# Fitting a nanobody to the loops of a bacterial HIT domain

A surface made largely of loops poses an awkward chemical problem. Exposed backbone and charged side chains are already well served by water, and a binder must replace that solvation while covering the hydrophobic residues scattered among them. Here the surface belonged to a bacterial HIT domain-containing protein, and the binder was a nanobody.

Target sequence: MKNCLFCKIANQEIPSEIVYENDDILAFNDINPQSPVHVLIIPKTHISSLNQIDHSNSEVVLSVFEAIPLIAKKMGIFESGYRVVSNCGVDGMQSVDHVHFHVLGKRLMNWPPG

Starting nanobody: QVQLQESGGGLVQAGGSLRLSCAVSGSGSVVERTDWYRQAPGKQRELVASLSSDGSTNYADSVKGRFTITRDNAKNTVYLQMNSLKPEDTAVYYCHAKAVSYYNPHGADYYWGQGTQVTVSS

Folding the sequences together gives this model.
Amino acid sequence: MKNCLFCKIANQEIPSEIVYENDDILAFNDINPQSPVHVLIIPKTHISSLNQIDHSNSEVVLSVFEAIPLIAKKMGIFESGYRVVSNCGVDGMQSVDHVHFHVLGKRLMNWPPG
Amino acid sequence: QVQLQESGGGLVQAGGSLRLSCAVSGSGSVVERTDWYRQAPGKQRELVASLSSDGSTNYADSVKGRFTITRDNAKNTVYLQMNSLKPEDTAVYYCHAKAVSYYNPHGADYYWGQGTQVTVSS
């Protein structure tokens, strides 16, 4: 068994508020949202960071990006817009060592990022 | 909220072996990475071995092939098996953990044990 928070969520060992799901990915509401809409999208397969993405596993990233407009429609942010963020490593403030994408919406985002 | 308790240190002859244990306790968090560090007198604390959430391992060059980090999920314990010990391995060994709360996954918390002394005599 993996000691990974997001693997446990993907396997339904830890409950989550699911927004979207298919064979490859799970999207769920962040439990501590940083905008009125804050969705996390994760691959169901454990990939530790963006640095580990290569030809052998990149198809799941396609699945994530194909799902984003569907999630945006469902969450009511398709027309107003949103920001997608994926953090990597210490300077990127990646907390969970499982690739994840934040979808943030229903507020104006700050510029510059970070 | 996470507590780490090391054991298994002691005095051993060069060429011998020891197994260190780090018992992990606490609730409400997932411990995603457990590390062993060591600090010899007058030196800075250095990473010895890491065990990541996916089971992958990383070792300092000075211990590769001699030390092995493992986990027993049933006992919630991480081990450092130290073989072919050398006087240069003499140090206080510390267990270190990165944990993420599933109630607040935006940050990580880091925990240290109190350390266990390993002394290798020649």
């Amino acid at each position: 068994m993996k000691n990974c928070l997001f693997c446990k969520i993907a396997n339904q060992e830890i409950p989550s508020e699911i927004v979207y799901e298919n064979d490859d990915i799970l999207a769920f509401n962040d439990i501590n949202p940083q905008s009125p809409v804050h969705v996390l999208i994760i691959p169901k397969t454990h990939i530790s960071s963006l640095n580990q993405i290569d030809h052998s596993n990149s198809e799941v990233v396609l699945s994530v990006f194909e799902a984003i407009p569907l999630i945006a429609k469902k969450m009511g942010i398709f027309e107003s817009g949103y920001r997608v963020v994926s953090n990597c490593g210490v300077d990127g403030m990646q907390s969970v060592d499982h690739v994840h994408f934040h979808v943030l919406g229903k507020r104006l985002m700050n510029w510059p990022p970070g | 909220q996470v507590q780490l308790q090391e054991s298994g240190g002691g005095l051993v002859q060069a060429g011998g072996s020891l197994r260190l244990s780090c018992a992990v306790s606490g609730s409400g968090s997932v411990v995603e990475r457990t590390d062993w560090y060591r600090q010899a007198p007058g030196k800075q604390r250095e990473l010895v071995a890491s065990l990541s959430s996916d089971g992958s391992t990383n070792y300092a060059d000075s211990v590769k092939g001699r030390f092995t980090i493992t986990r027993d999920n049933a006992k919630n314990t991480v081990y450092l098996q130290m073989n072919s010990l050398k006087p240069e391995d003499t140090a206080v060994y510390y267990c270190h953990a990165k944990a993420v709360s599933y109630y607040n996954p935006h940050g990580a918390d880091y925990y240290w044990g109190q350390g266990t002394q390993v002394t290798v005599s020649s």

All structures and binding effects described here were computed rather than measured. Numbering is sequential along each chain and follows no antibody scheme. Each design was made from the best so far, the baseline, and compared with it.

## CDR1, CDR2 and their neighbours

Taken as a pair, Ser53→Val/Ala108→Lys was predicted to disfavor binding severely. In CDR2, Ser53 had shared a backbone hydrogen bond with target Asn3 and rested against target Cys4, while Ala108 in CDR3 only grazed target Ser95. The design could not be placed reliably, so the branched valine and the long, charged lysine were both suspects.

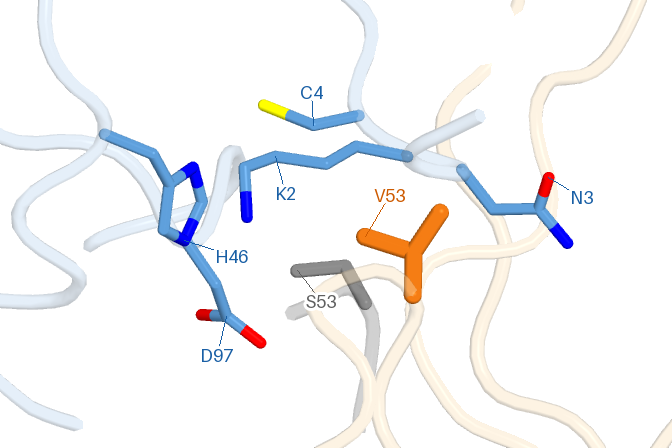
Ser53→Val laid onto the earlier pose near target Asn3, Cys4 and His46, with the old side chain gray, the new one orange and target residues blue. In every panel, a dashed line is a polar contact in that particular model; the discussion ignores those that don't recur across predictions.

With Glu32→Met/Gly107→Asn, predicted binding fell below the baseline. Glu32 in CDR1 had lain against target Val96 and hydrogen-bonded to the backbone of target Asp97, whereas Gly107 in CDR3 hardly reached the target. Methionine is a poor hydrogen-bonding partner, a plausible cost, but there was no dependable pose to check.

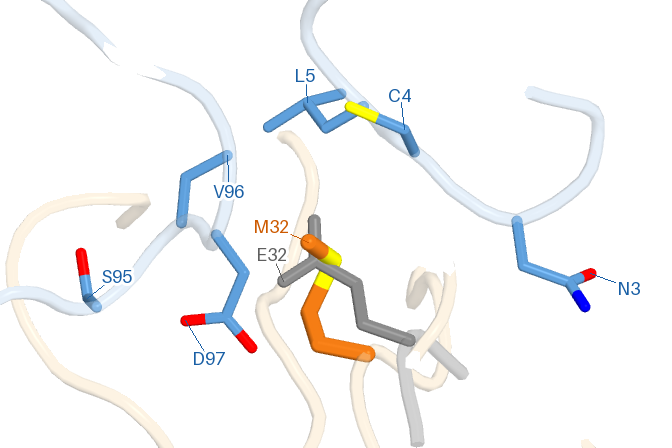
Glu32→Met near target Val96 and Asp97.

Modelled binding improved under Ser53→Glu/Asp54→Val. Glu53 kept the backbone bond to target Asn3 and added hydrogen bonds to target His46 and Ser48, which perhaps paid for bringing its charge near target Asp97. Val54 lay against target His46, as the aspartate had, and also reached target Lys2. This design became the baseline.

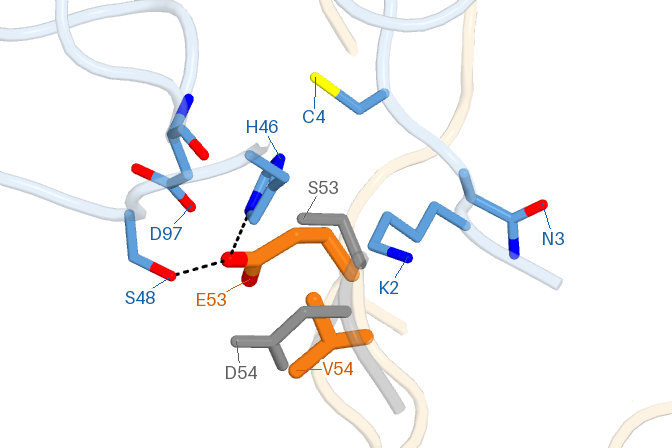
Ser53→Glu/Asp54→Val with target Lys2, Asn3, His46, Ser48 and Asp97.

The Val30→Ile/Val54→Ile design was expected to bind about as tightly as the baseline. Ile30 in CDR1 held target Asn3, Leu5 and Lys8 but lost Cys4, and Ile54 held target His46 but lost Lys2. Binder Val31 gained a backbone hydrogen bond to target Asn3. The extra bulk apparently bought nothing overall, and both valines stayed.

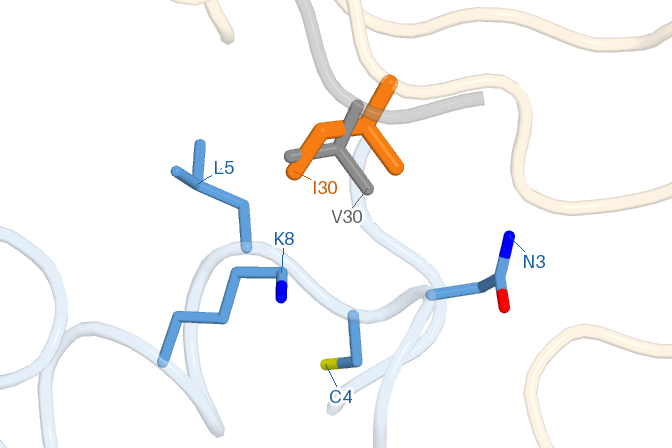
Val30→Ile beside target Asn3, Cys4, Leu5 and Lys8.

## CDR3 and the patch around target Leu5

Against the baseline, Tyr102→Ile/Gly107→Asn was computed to be stronger. Tyr102 had covered target Leu5 and Ile14; isoleucine kept only Leu5, and Asn107 merely brushed target Met93 and Ser95. Elsewhere, binder Pro105 gained contact with target Leu5 and binder Ala108 with target Ser95, although binder Glu32 left target Val96. I would infer that CDR3 settled differently. Both mutations were kept, and the return of Asn107 cast more suspicion on Met32 for the earlier loss.

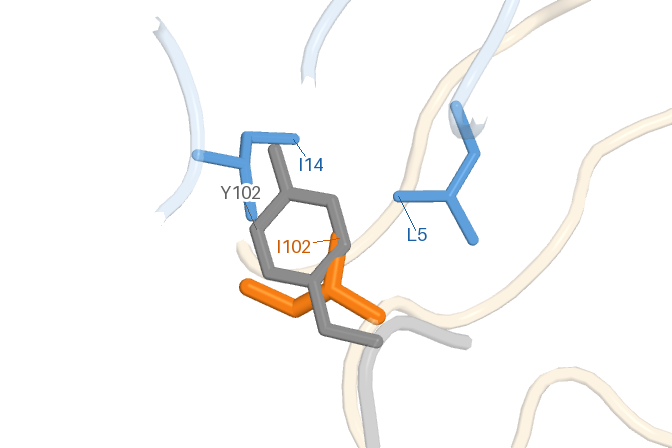
Tyr102→Ile with target Leu5 and Ile14.

When the binder took on Pro105→Val/Asn107→Ile, the predicted result was an improvement. Pro105 had touched target Leu5 and Ile31. Valine exchanged Ile31 for Phe6, a natural partner for its methyl groups, and preserved the backbone hydrogen bond to target Ser95. Ile107 remained peripheral, while binder Glu32 regained target Val96 and met Cys4. The pair entered the baseline.

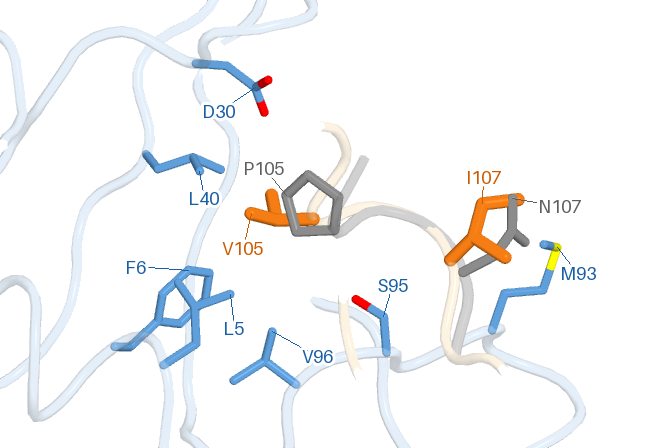
Pro105→Val/Asn107→Ile with target Leu5, Phe6, Met93 and Ser95.

## The surroundings of target Asp97 and Leu5

Glu53→Arg/Val105→Leu appeared in the model to disfavor binding heavily, and no convincing pose emerged. Arginine might seem a good neighbour for target Asp97, but it removed the carboxylate that had bonded to target His46 and Ser48. Leucine may also have crowded target Leu5 and Phe6, where valine had fitted. The two effects could not be separated.

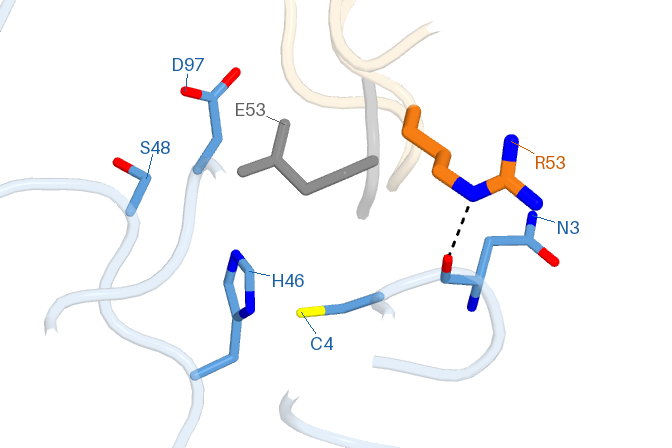
Glu53→Arg near target His46, Ser48 and Asp97.

Arg33→His/Ile102→Leu brought predicted binding down. In the baseline, Arg33 of CDR1 formed a salt bridge with target Asp97; the shorter, mostly neutral histidine made no lasting contact. Leu102 shifted from target Leu5 to Ile14, and binder Val30 lost target Cys4. Either the missing charge pair or the altered packing could have been responsible.

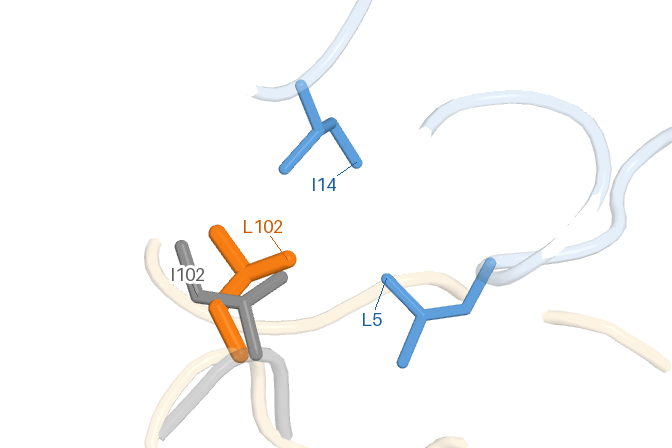
Ile102→Leu with target Leu5 and Ile14.

Computed binding was impaired under Lys98→Arg/Val105→Pro. Arg98 in CDR3 retained lysine's salt bridge to target Asp97 and its bond to the Ser95 backbone, and added one to the Gln94 backbone. Proline, however, gave up target Leu5 and Phe6 for Ile31. That lost hydrophobic contact seemed the likelier cost, though neither mutation was tested alone.

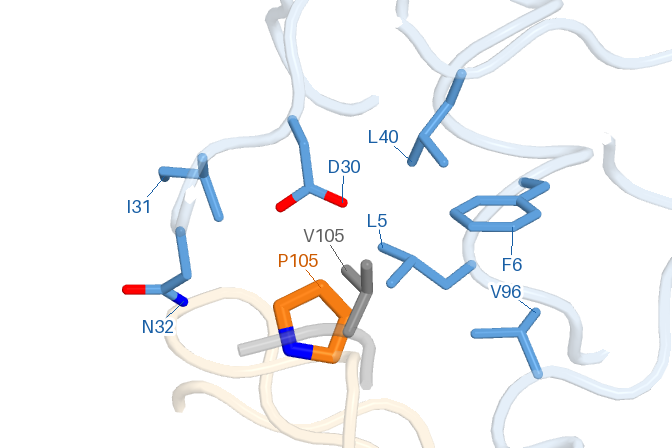
Val105→Pro with target Leu5, Phe6 and Ile31.

## The edge along target Asp30 to Gln34

The Thr34→Leu/His106→Asp design was predicted to bind more tightly than the baseline. Binder position 34, in CDR1, had no persistent target contact before or after. His106 in CDR3 had hydrogen-bonded to target Asp30 and lain against Asp30, Asn32 and Gln34; aspartate surrendered all this and put like charges together. Framework Arg71 gained a hydrogen bond to target Asn3, but the contacts did not really explain the result. Both mutations were carried forward.

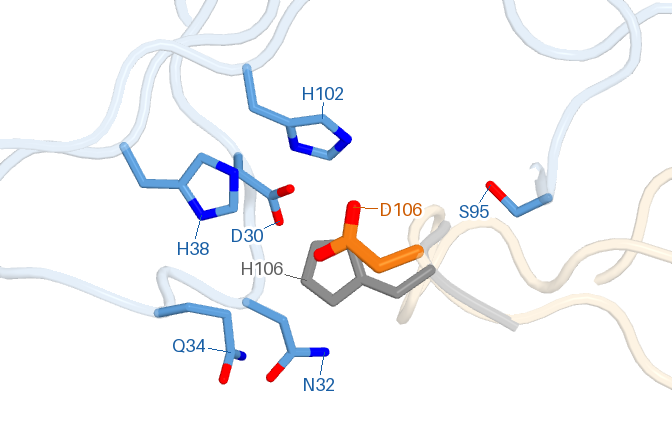
His106→Asp near target Asp30, Asn32, Gln34, His38 and His102.

Glu32→Gln/Asp106→Ile came out weaker in the prediction. Each mutation removed a negative charge from beside a target aspartate. Gln32 bonded to the backbone of target Ser95 and Asp97 but left Val96, and Ile106 lay against target Asp30 and Gln34. Covering those polar groups with hydrocarbon may have been costly. In any case, relieving apparent repulsion was not enough.

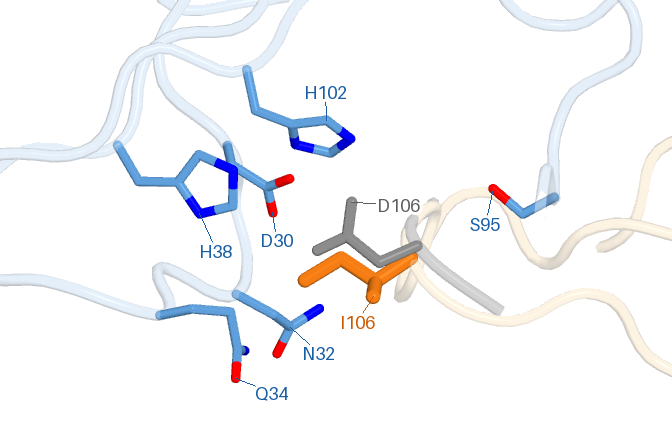
Asp106→Ile near target Asp30, Asn32 and Gln34.

Giving the binder Tyr103→Ile/Asn104→Ile led to a large predicted loss. The backbone of Tyr103 had hydrogen-bonded to target Asn32, which Asn104 by now scarcely touched. The isoleucines made only glancing contact, and the bond disappeared. Adjacent β-branched residues may have forced this stretch of CDR3 into a less suitable shape.

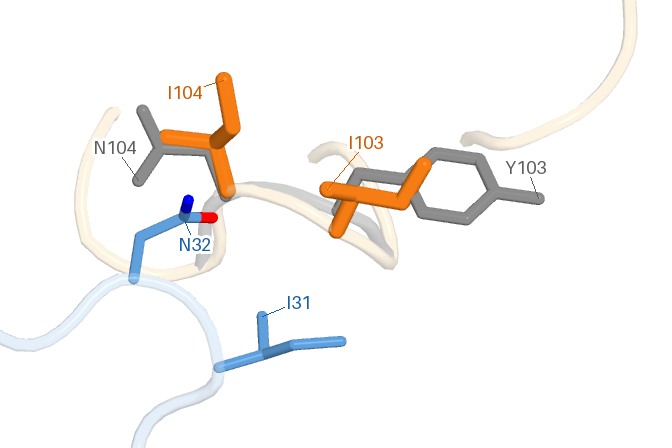
Tyr103→Ile/Asn104→Ile beside target Ile31 and Asn32.

## The centre and margins of the footprint

Taken together, Arg33→Lys/Val54→Ile appeared neutral for modelled binding. Lys33 only just reached target Asp97, losing arginine's salt bridge, while Ile54 covered target Lys2 and His46 as valine had. The bridge itself therefore seemed dispensable, at least with a positive charge still nearby. The baseline was unchanged.

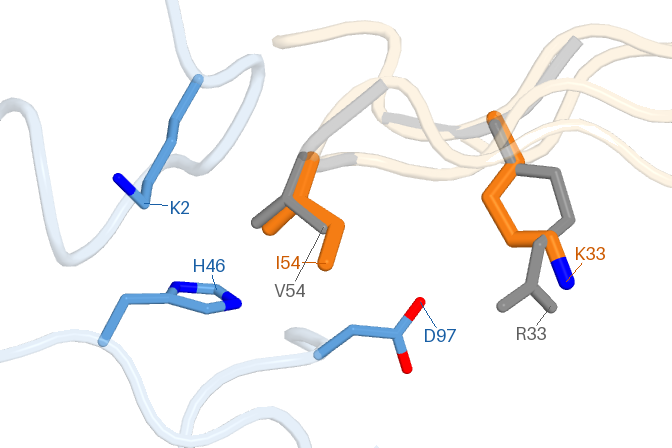
Arg33→Lys/Val54→Ile with target Lys2, His46 and Asp97.

With Val100→Glu/Tyr103→Leu, predicted binding dropped far below the baseline, and the pose became uncertain. Val100 in CDR3 had sat against target Leu5 and Val96, an unwelcoming place for a carboxylate. But this was also another heavy loss in a design lacking Tyr103, so the glutamate could not take all the blame.

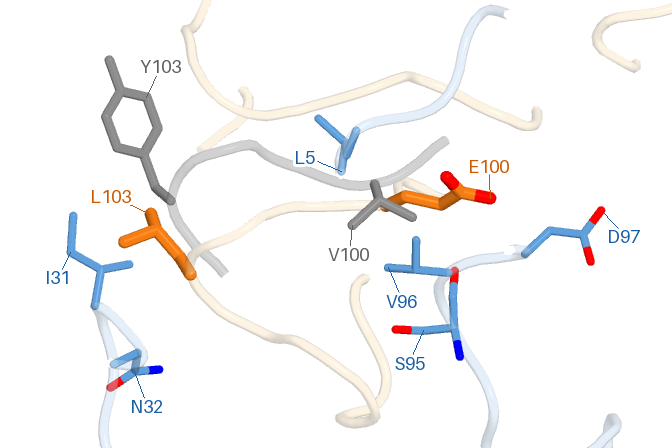
Val100→Glu/Tyr103→Leu with target Leu5, Asn32 and Val96.

Modelled binding was reduced under Ile102→Thr/Ile107→Ala. In this baseline, Ile102 only skimmed target Leu5, Ile14 and Ile31, as did the threonine. Ala107 stayed in light contact with target Ser95 but no longer brushed Met93. Such small differences explained little, although the isoleucines may have helped to shape the loop.

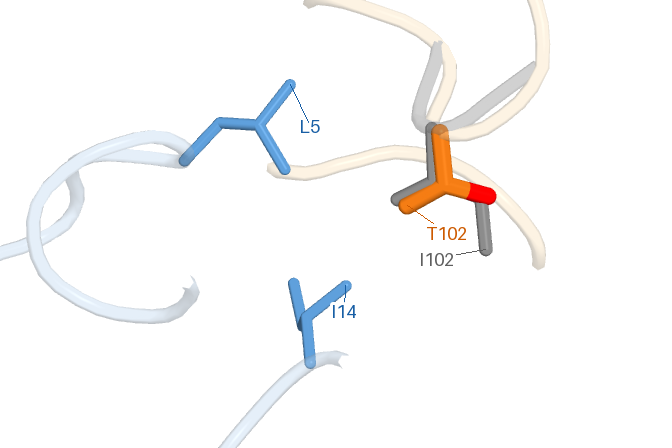
Ile102→Thr near target Leu5 and Ile14.

The Val30→Ser/Ile107→Val design was expected to bind less tightly than the baseline. Val30 had nestled against target Cys4, Leu5 and Lys8, of which serine kept only Leu5; Val107 remained marginal. Binder Glu32 swapped target Val96 and Asp97 for the Leu5 backbone, and binder Glu53 lost its bond to target Asn3. A smaller, polar residue at position 30 may have let the neighbouring loops slip.

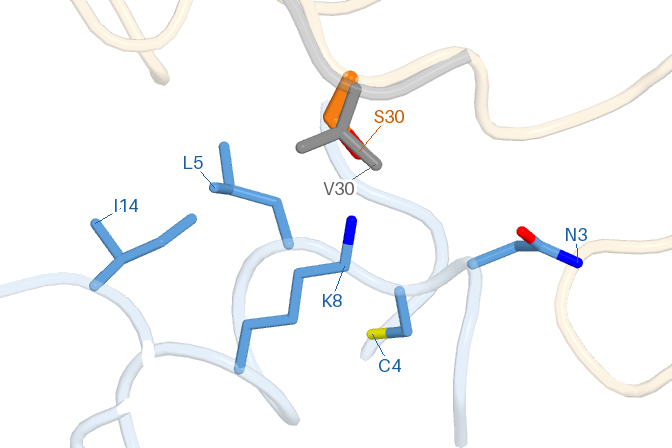
Val30→Ser beside target Cys4, Leu5 and Lys8.

## The interface as a whole

The best design was the baseline established by Thr34→Leu/His106→Asp. Relative to the start it carried Thr34→Leu/Ser53→Glu/Asp54→Val/Tyr102→Ile/Pro105→Val/His106→Asp/Gly107→Ile. It was predicted to bind far better, with a confidently modelled interface.

Final nanobody: QVQLQESGGGLVQAGGSLRLSCAVSGSGSVVERLDWYRQAPGKQRELVASLSEVGSTNYADSVKGRFTITRDNAKNTVYLQMNSLKPEDTAVYYCHAKAVSIYNVDIADYYWGQGTQVTVSS

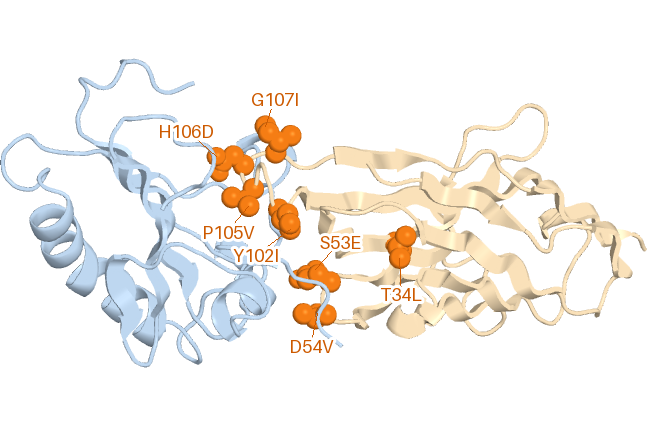
The final complex, with the target pale blue, the binder pale orange and side chains that differ from the start as orange spheres.

Because mutations came in pairs, preferences at single positions remain inferences. The predictions favor compact hydrophobic side chains around target Leu5: binder Val30 reaching toward Cys4 and Lys8, Val100 toward Val96, and Val105 toward Phe6. Around these they favor well-placed polar groups, with binder Glu53 bonding to target His46 and Ser48, Glu32 and Lys98 engaging the target's Ser95–Asp97 loop, and Tyr103 retained beside target Asn32. Binder position 54 accepts valine or isoleucine, and position 33 arginine or lysine. Isoleucines at binder 102 and 107, Leu34 and Asp106 are favored without a clear explanation from their contacts.

The predictions argue against polar residues at binder 30 or 100, proline or leucine in place of Val105, and aliphatic replacements for Tyr103. They also caution against removing the binder's acids at 32, 53 and 106 simply because a target aspartate lies close by.